A methionine set in a loop was the most distinctive residue of this site on a Knr4/Smi1-like domain-containing protein from Pirellulaceae: all three helices of the starting 67-residue minibinder touched it. The binder's long loop ran along a neighbouring stretch of target backbone, and its third helix faced a cluster of acidic residues.

Target sequence: MTILYDELKKQILEDEDTDFDSVSDTTIAEIESDYPEIPQDYIAFLREVGWGAIAMCYVIYRSPKTFGEVYDAATPQDIILIGDNMSGRCIGFDKWTWNIVEVQNTGKVVPMDSSFSQAISEICYEIFEEED

Starting binder: GKTLIEEIVEVLEKYKEKVKEGKFPEAYKEVKKELRAVYKKHGLPIFKPIVMQKDELYKFFRIIIRR

The predicted pose of the binder on its target:
Amino acid sequence: MTILYDELKKQILEDEDTDFDSVSDTTIAEIESDYPEIPQDYIAFLREVGWGAIAMCYVIYRSPKTFGEVYDAATPQDIILIGDNMSGRCIGFDKWTWNIVEVQNTGKVVPMDSSFSQAISEICYEIFEEED
Amino acid sequence: GKTLIEEIVEVLEKYKEKVKEGKFPEAYKEVKKELRAVYKKHGLPIFKPIVMQKDELYKFFRIIIRR
Repeated sequence: MTILYDELKKQILEDEDTDFDSVSDTTIAEIESDYPEIPQDYIAFLREVGWGAIAMCYVIYRSPKTFGEVYDAATPQDIILIGDNMSGRCIGFDKWTWNIVEVQNTGKVVPMDSSFSQAISEICYEIFEEED
Repeated sequence: GKTLIEEIVEVLEKYKEKVKEGKFPEAYKEVKKELRAVYKKHGLPIFKPIVMQKDELYKFFRIIIRR
């Protein structure tokens, strides 16, 4: 099933403080090779919408990062990270369940009961509904 | 007081001319250091801002330069 991001893509790409590029087929193949069960709504977002900076206040990474690439925490976590709010809060996936998670600015991992497409839609709603 | 994002933008503005000159690899090392200090000042000592990958940081520079 193809996940359509037409309205969200328009919202993101029309913003003057956004810098987005699509992710190459080569990079997507590498991501899927490293993570065969990765949620396809995230892959579709990378392919259809892209990666980069949103409104100078959020970033979606070009490819998943390990926990240690983003946090200097002593306790390793079995998650990958895919974006952050530039203020220490990330979204990512639990590598065992592939459920989306939030990582708080302390490094604490909090499971979310939503899909990536729901999470990114909510994030963008909050960004673009704020006045100023 | 300045917000975290305002301080991030200030750091990027400091180096934007060097990046416009094609010297992003030279700026990258110093920008990472300054941003780490900004995040530490704002109570986020374990967070590695702009994810330690050059490509993500460069996106923010492109926005700043475009303005």

All structures were modelled, and every verdict on binding was a prediction rather than a measurement. Each round altered the incumbent, the best design up to that point.

## Round 1: Positions 30, 50 and 53

The predicted effect of E30A/I50A/Q53R on binding was positive. Ile50 had found no lasting partner, whereas Ala50 nestled against target Val59 and Tyr61 and hydrogen-bonded through its backbone to Asp84, perhaps because a smaller side chain let the loop approach. Gln53 had only grazed the target; Arg53 lay against its Tyr61 and Lys65, despite the lysine's like charge. Position 30 stayed outside the interface, and binder Arg36 lost its salt bridge to target Asp72. All three changes were carried forward.

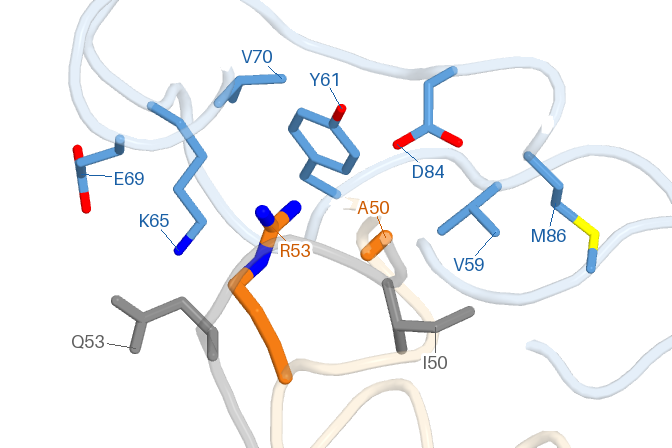
Q53R and I50A, with old side chains gray, new ones orange, and target residues including Val59, Tyr61, Lys65 and Asp84 blue. Throughout, dashed lines are the polar contacts of just the one model drawn; a bond that most other predictions lack is treated as absent in the text.

## Round 2: Positions 44, 53 and 66

The L44H/R53V/R66K variant's modelled affinity was far lower than the incumbent's. His44 added a hydrogen bond to target Asn105, but Val53 no longer reached target Tyr61. Lys66 lost the hydrogen bonds to the target backbone at Glu16 and Thr18, which arginine's branched head was probably better shaped to make.

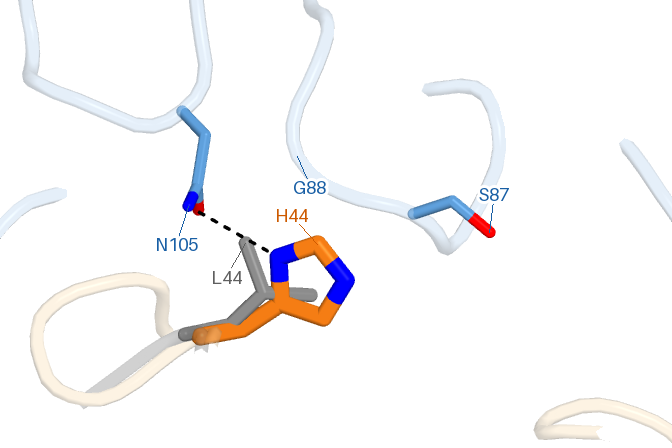
L44H beside target Ser87, Gly88 and Asn105.

## Round 3: Positions 39, 48 and 56

With Y39H/K48H/E56N included, the binder was expected to underperform the incumbent badly. Tyr39 had rested on target Met86 and hydrogen-bonded to its backbone; the shorter histidine scarcely reached it. His48 kept the backbone pairing with target Val70, but lost the bond to Gly68 and traded the Asp72 salt bridge for a hydrogen bond. Residue 56 shifted from target Trp51 to Val59.

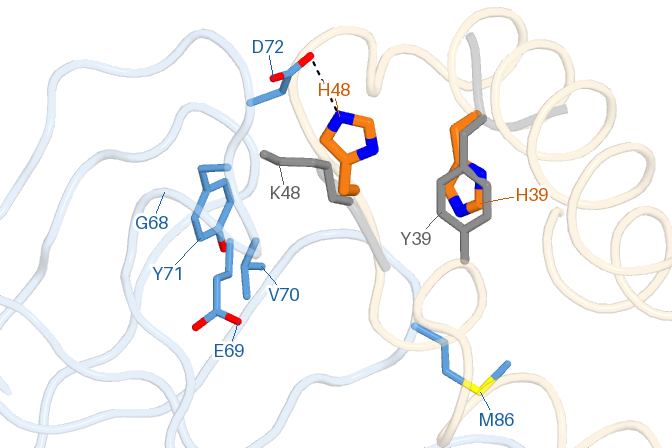
K48H and Y39H with target Gly68, Val70, Asp72 and Met86.

## Round 4: Positions 4, 44 and 55

The computed effect of L4N/L44N/D55E on binding was negative. Both leucines gave up their packing around target Ser87, and the asparagines formed hydrogen bonds instead. These may not have repaid the cost of stripping water from the amides. Glu55 kept the salt bridge to target Arg62 and reached Trp51.

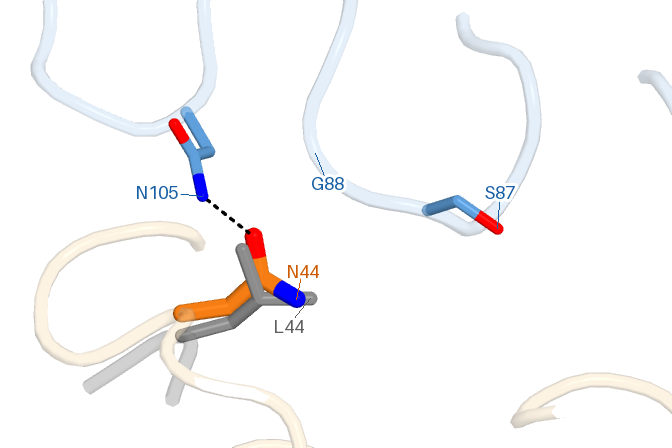
L44N near target Ser87, Gly88 and Asn105.

## Round 5: Positions 55 and 63

For D55F/I63V, predicted affinity fell far below the incumbent's. No reliable binding arrangement emerged, leaving only the old contacts as clues: phenylalanine could not reproduce Asp55's salt bridge to target Arg62, and valine shortened a side chain that had lain across target Asp17, Thr18, Asp19 and Met56.

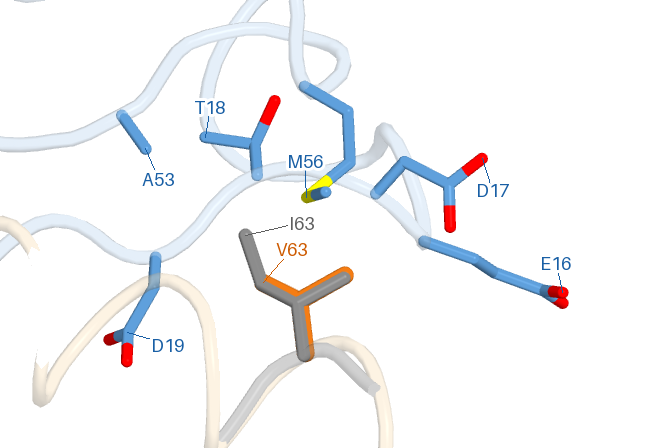
I63V, overlaid on the incumbent's pose, with target Asp17, Thr18, Asp19 and Met56.

## Round 6: Positions 44, 46 and 53

Carrying L44T/I46F/R53D, the binder was predicted to trail the incumbent. Thr44 merely brushed target Ser87 and Asn105, while Phe46 kept its backbone bond to target Asp72 but lost packing there and at Tyr71. Asp53 formed a salt bridge with target Lys65 but left Tyr61. Better charge matching apparently did not offset the lost packing.

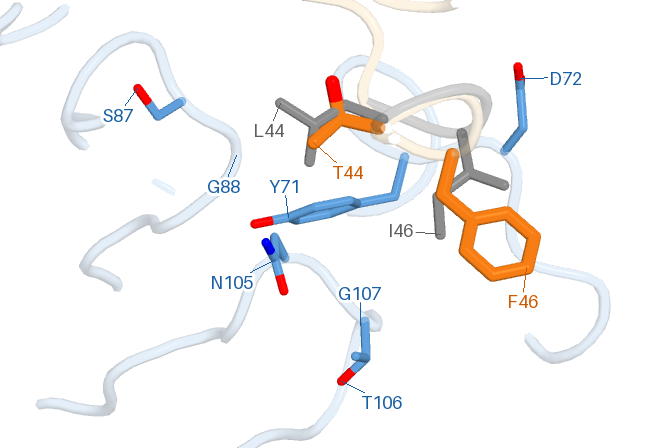
I46F and L44T with target Tyr71, Asp72, Ser87, Asn105 and Thr106.

## Round 7: Positions 9, 50 and 63

The modelled effect of V9I/A50L/I63M on binding was strongly negative. Ile9 settled against target Met56 and Met63 added target Ala53, but Leu50 lost all of alanine's contacts, and binder Phe47 left target Ser87. Bulk at position 50 had plausibly displaced the loop.

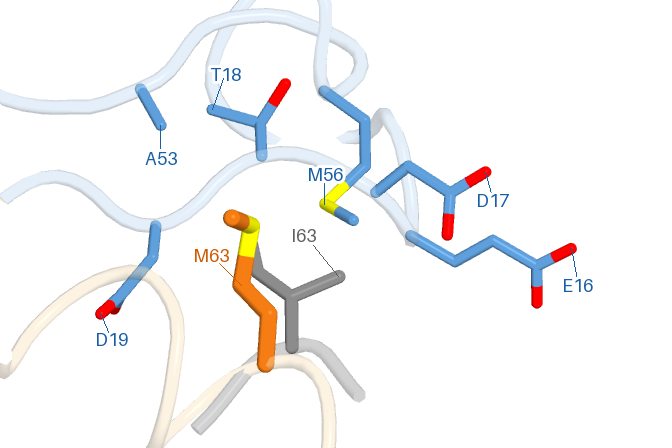
I63M among target Asp17, Thr18, Asp19, Ala53 and Met56.

## Round 8: Positions 50 and 53

The A50L/R53N variant's computed affinity was lower than the incumbent's. Leu50 again had no stable partner, like the original isoleucine, and Phe47 again lost target Ser87. The repetition suggested room for only a small residue, although Asn53's loss of packing against target Tyr61 and Lys65 may also have mattered.

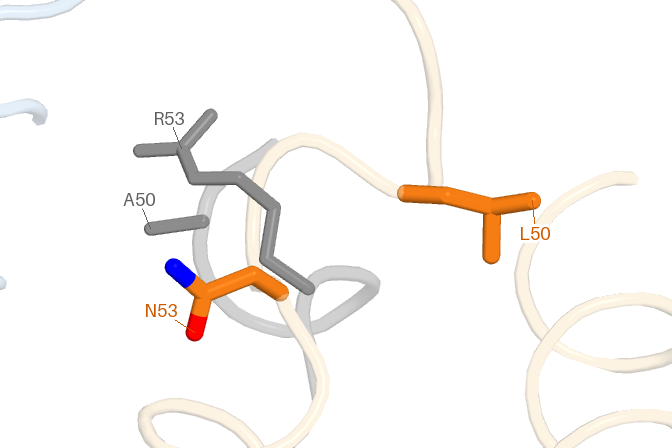
A50L and R53N, with the incumbent overlaid on the variant's pose and no target residue near enough to draw.

## Round 9: Positions 55 and 64

With D55E/I64L included, the binder was expected to outbind the incumbent. Glu55, a methylene longer than aspartate, lay against target Trp51 while preserving the salt bridge to target Arg62. Leu64 touched target Met56 as isoleucine had, and binder Leu44 gained target Gly88. Both changes were carried forward, though neither could be credited alone. Glu55 had also appeared in round 4, which cast further suspicion on that round's asparagines.

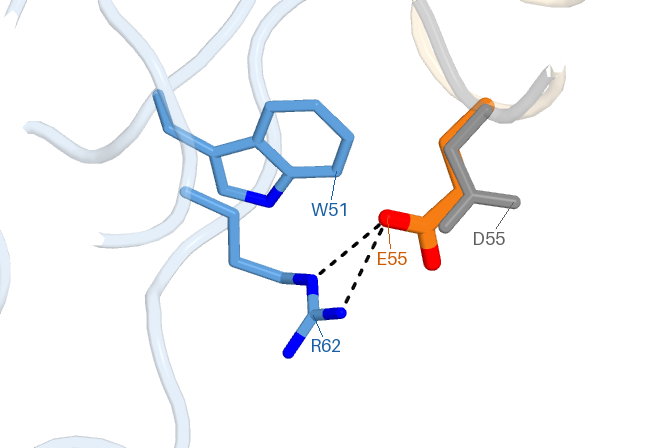
D55E beside target Trp51 and Arg62.

## Round 10: Positions 13, 46 and 62

The predicted effect of E13L/I46G/R62K on binding was about neutral, so the incumbent stayed. Gly46 lost packing against target Tyr71 and Asp72 but retained the backbone hydrogen bond, suggesting that the main chain did much of the work there. Lys62 bridged to target Asp19 but no longer to Asp21, and position 13 remained off the interface.

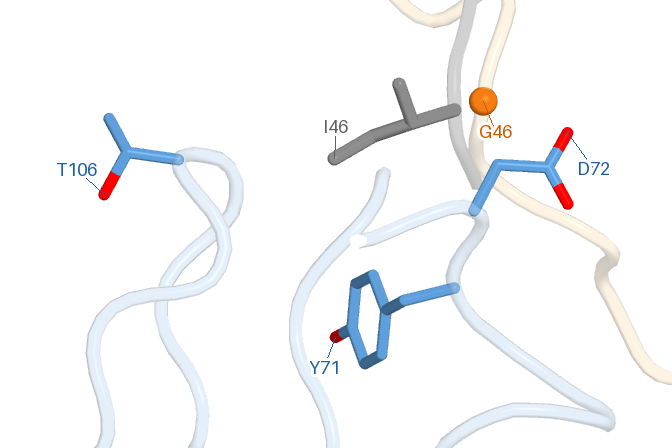
I46G with target Tyr71, Asp72 and Thr106.

## Round 11: Positions 46 and 55

For I46V/E55M, modelled affinity was far lower than the incumbent's, and the binder could not be placed with confidence. Because glycine had seemed tolerable at position 46, the likelier cause was removal of the charge that paired Glu55 with target Arg62.

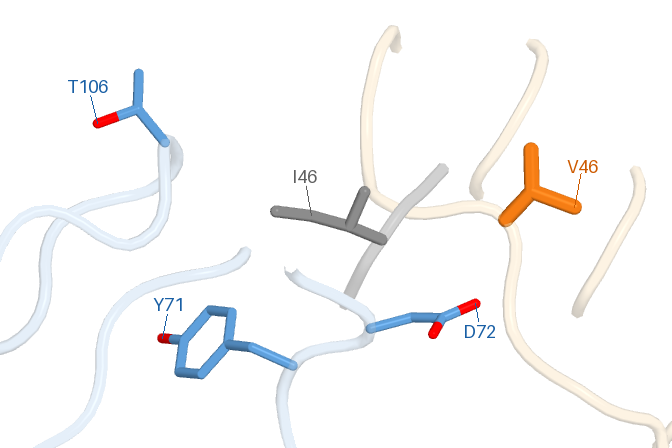
I46V, overlaid on the incumbent's pose, near target Tyr71, Asp72 and Thr106.

## Round 12: Positions 25 and 62

Bearing P25D/R62K, the binder was predicted to underperform the incumbent. Lys62 again lost target Asp21, as it had without evident cost in round 10, and neither residue at position 25 engaged the target. The contacts did not explain the difference.

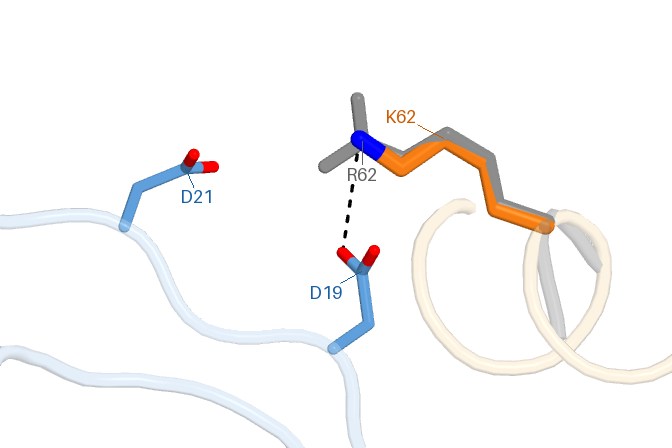
R62K opposite target Asp19 and Asp21.

## Round 13: Positions 4 and 53

The computed effect of L4I/R53M on binding was negative. Ile4 still touched target Ser87. Met53 removed the like charge beside target Lys65, which now paired with binder Glu56, but lost target Tyr61. Arginine's flat, cationic head may have suited that ring better, though contacts also shifted elsewhere.

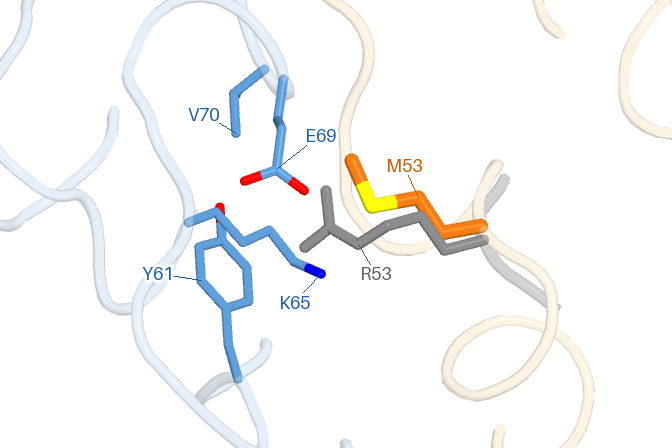
R53M with target Tyr61, Lys65, Glu69 and Val70.

## Round 14: Positions 44, 46 and 66

The L44K/I46V/R66V variant's predicted affinity lay far below the incumbent's, with no trustworthy model of the complex. Valine could not supply Arg66's side-chain hydrogen bonds or its salt bridge to target Asp19, and lysine put a charge where Leu44 had packed. Either could have contributed, as could Val46.

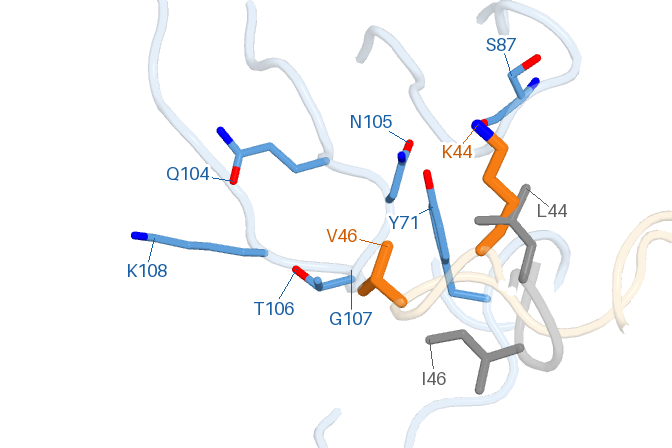
I46V and L44K, overlaid on the incumbent's pose, with target Tyr71, Ser87, Asn105 and Thr106.

## Round 15: Positions 48, 50 and 66

With K48R/A50S/R66M included, the binder was expected to fall far short of the incumbent. Its placement was too uncertain to reveal new contacts. Possible causes included the loss of Arg66's polar head and the arrival of a hydroxyl where Ala50 had fitted against target Val59 and Tyr61.

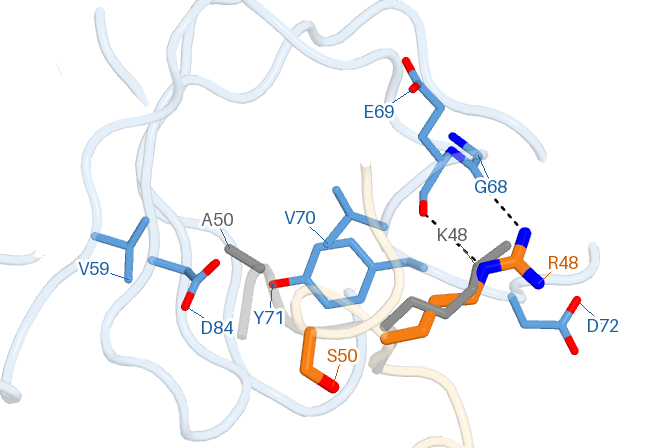
K48R and A50S with target Val59, Gly68, Val70, Asp72 and Asp84.

## Round 16: Positions 44 and 48

The modelled effect of L44M/K48R on binding was negative. Met44 kept target Ser87 and Asn105 but lost Gly88. Arg48 gained a salt bridge to target Asp72 while giving up the Gly68 backbone bond and the Glu69 contact. As in round 6, a new ion pair was apparently not enough.

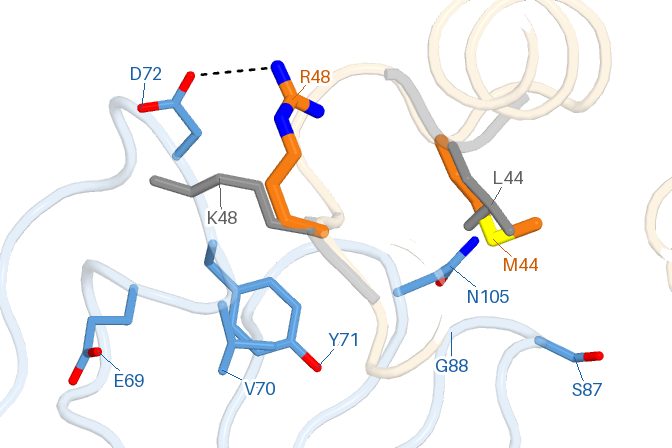
K48R and L44M with target Glu69, Val70, Asp72, Ser87 and Asn105.

## Round 17: Positions 53 and 55

For R53M/E55M, computed affinity was far lower than the incumbent's, and no dependable complex emerged. Met53 had still allowed a defined interface in round 13, whereas Met55 had accompanied the same failure in round 11, again implicating the missing acid opposite target Arg62.

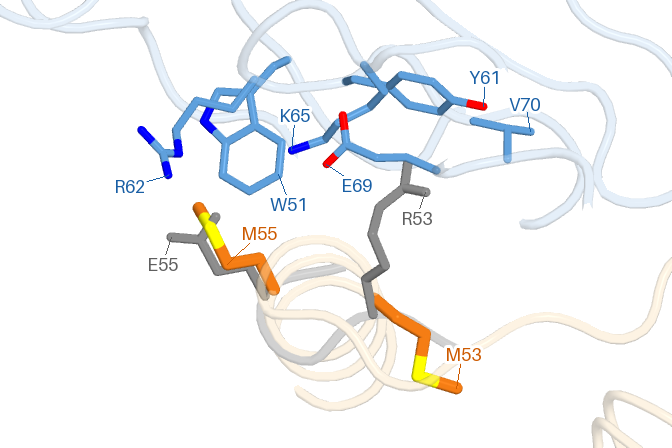
R53M and E55M, overlaid on the incumbent's pose, with target Trp51, Tyr61, Arg62 and Lys65.

## Round 18: Positions 55 and 59

Carrying E55V/K59I, the binder was predicted to trail the incumbent by a wide margin, and its position was unresolved. Glu55 had paired with target Arg62, and Lys59 with target Asp19 and Asp21, while both leaned on target Trp51. The branched hydrocarbons lacked the charge, and probably the reach, to replace them.

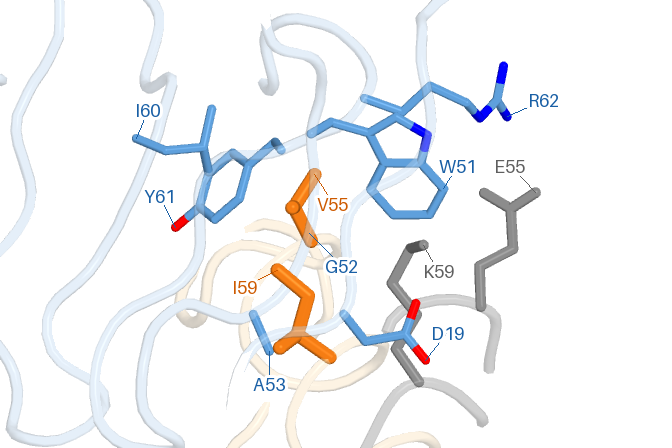
K59I and E55V, overlaid on the incumbent's pose, with target Asp19, Trp51, Gly52 and Arg62.

## The design and its site

The best design combined E30A/I50A/Q53R with D55E/I64L. It had a confidently modelled interface and was predicted to bind far better than the start.

Final binder: GKTLIEEIVEVLEKYKEKVKEGKFPEAYKAVKKELRAVYKKHGLPIFKPAVMRKEELYKFFRILIRR

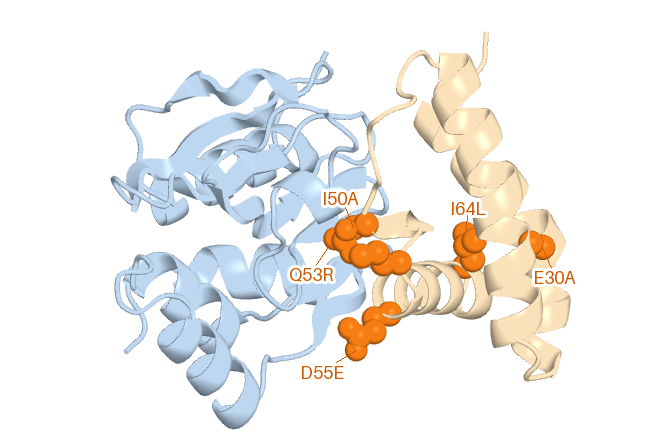
The final complex, with the target pale blue, the binder pale orange and side chains differing from the start as orange spheres.

Because changes always came in groups, preferences at single positions remained inferences. The favored design surrounded target Met86 with nonpolar and aromatic side chains from binder Ile8, Tyr39, Phe47, Val51 and Phe60. Its Leu4 and Leu44 covered target Ser87, and its Ile63 and Leu64 covered target Met56. In the binder's loop, the predictions favored backbone pairing at positions 46 and 48, lysine at 48, a small alanine at 50, and arginine at 53 against target Tyr61.

Along the third helix they favored long, charged side chains: Glu55 against target Trp51 and Arg62, and binder Lys59, Arg62, Arg66 and Arg67 facing the target's Asp17, Asp19 and Asp21. They disfavored designs with bulk at position 50 or a substitute for Leu44, and especially those that replaced Arg66 or lost the acid at 55.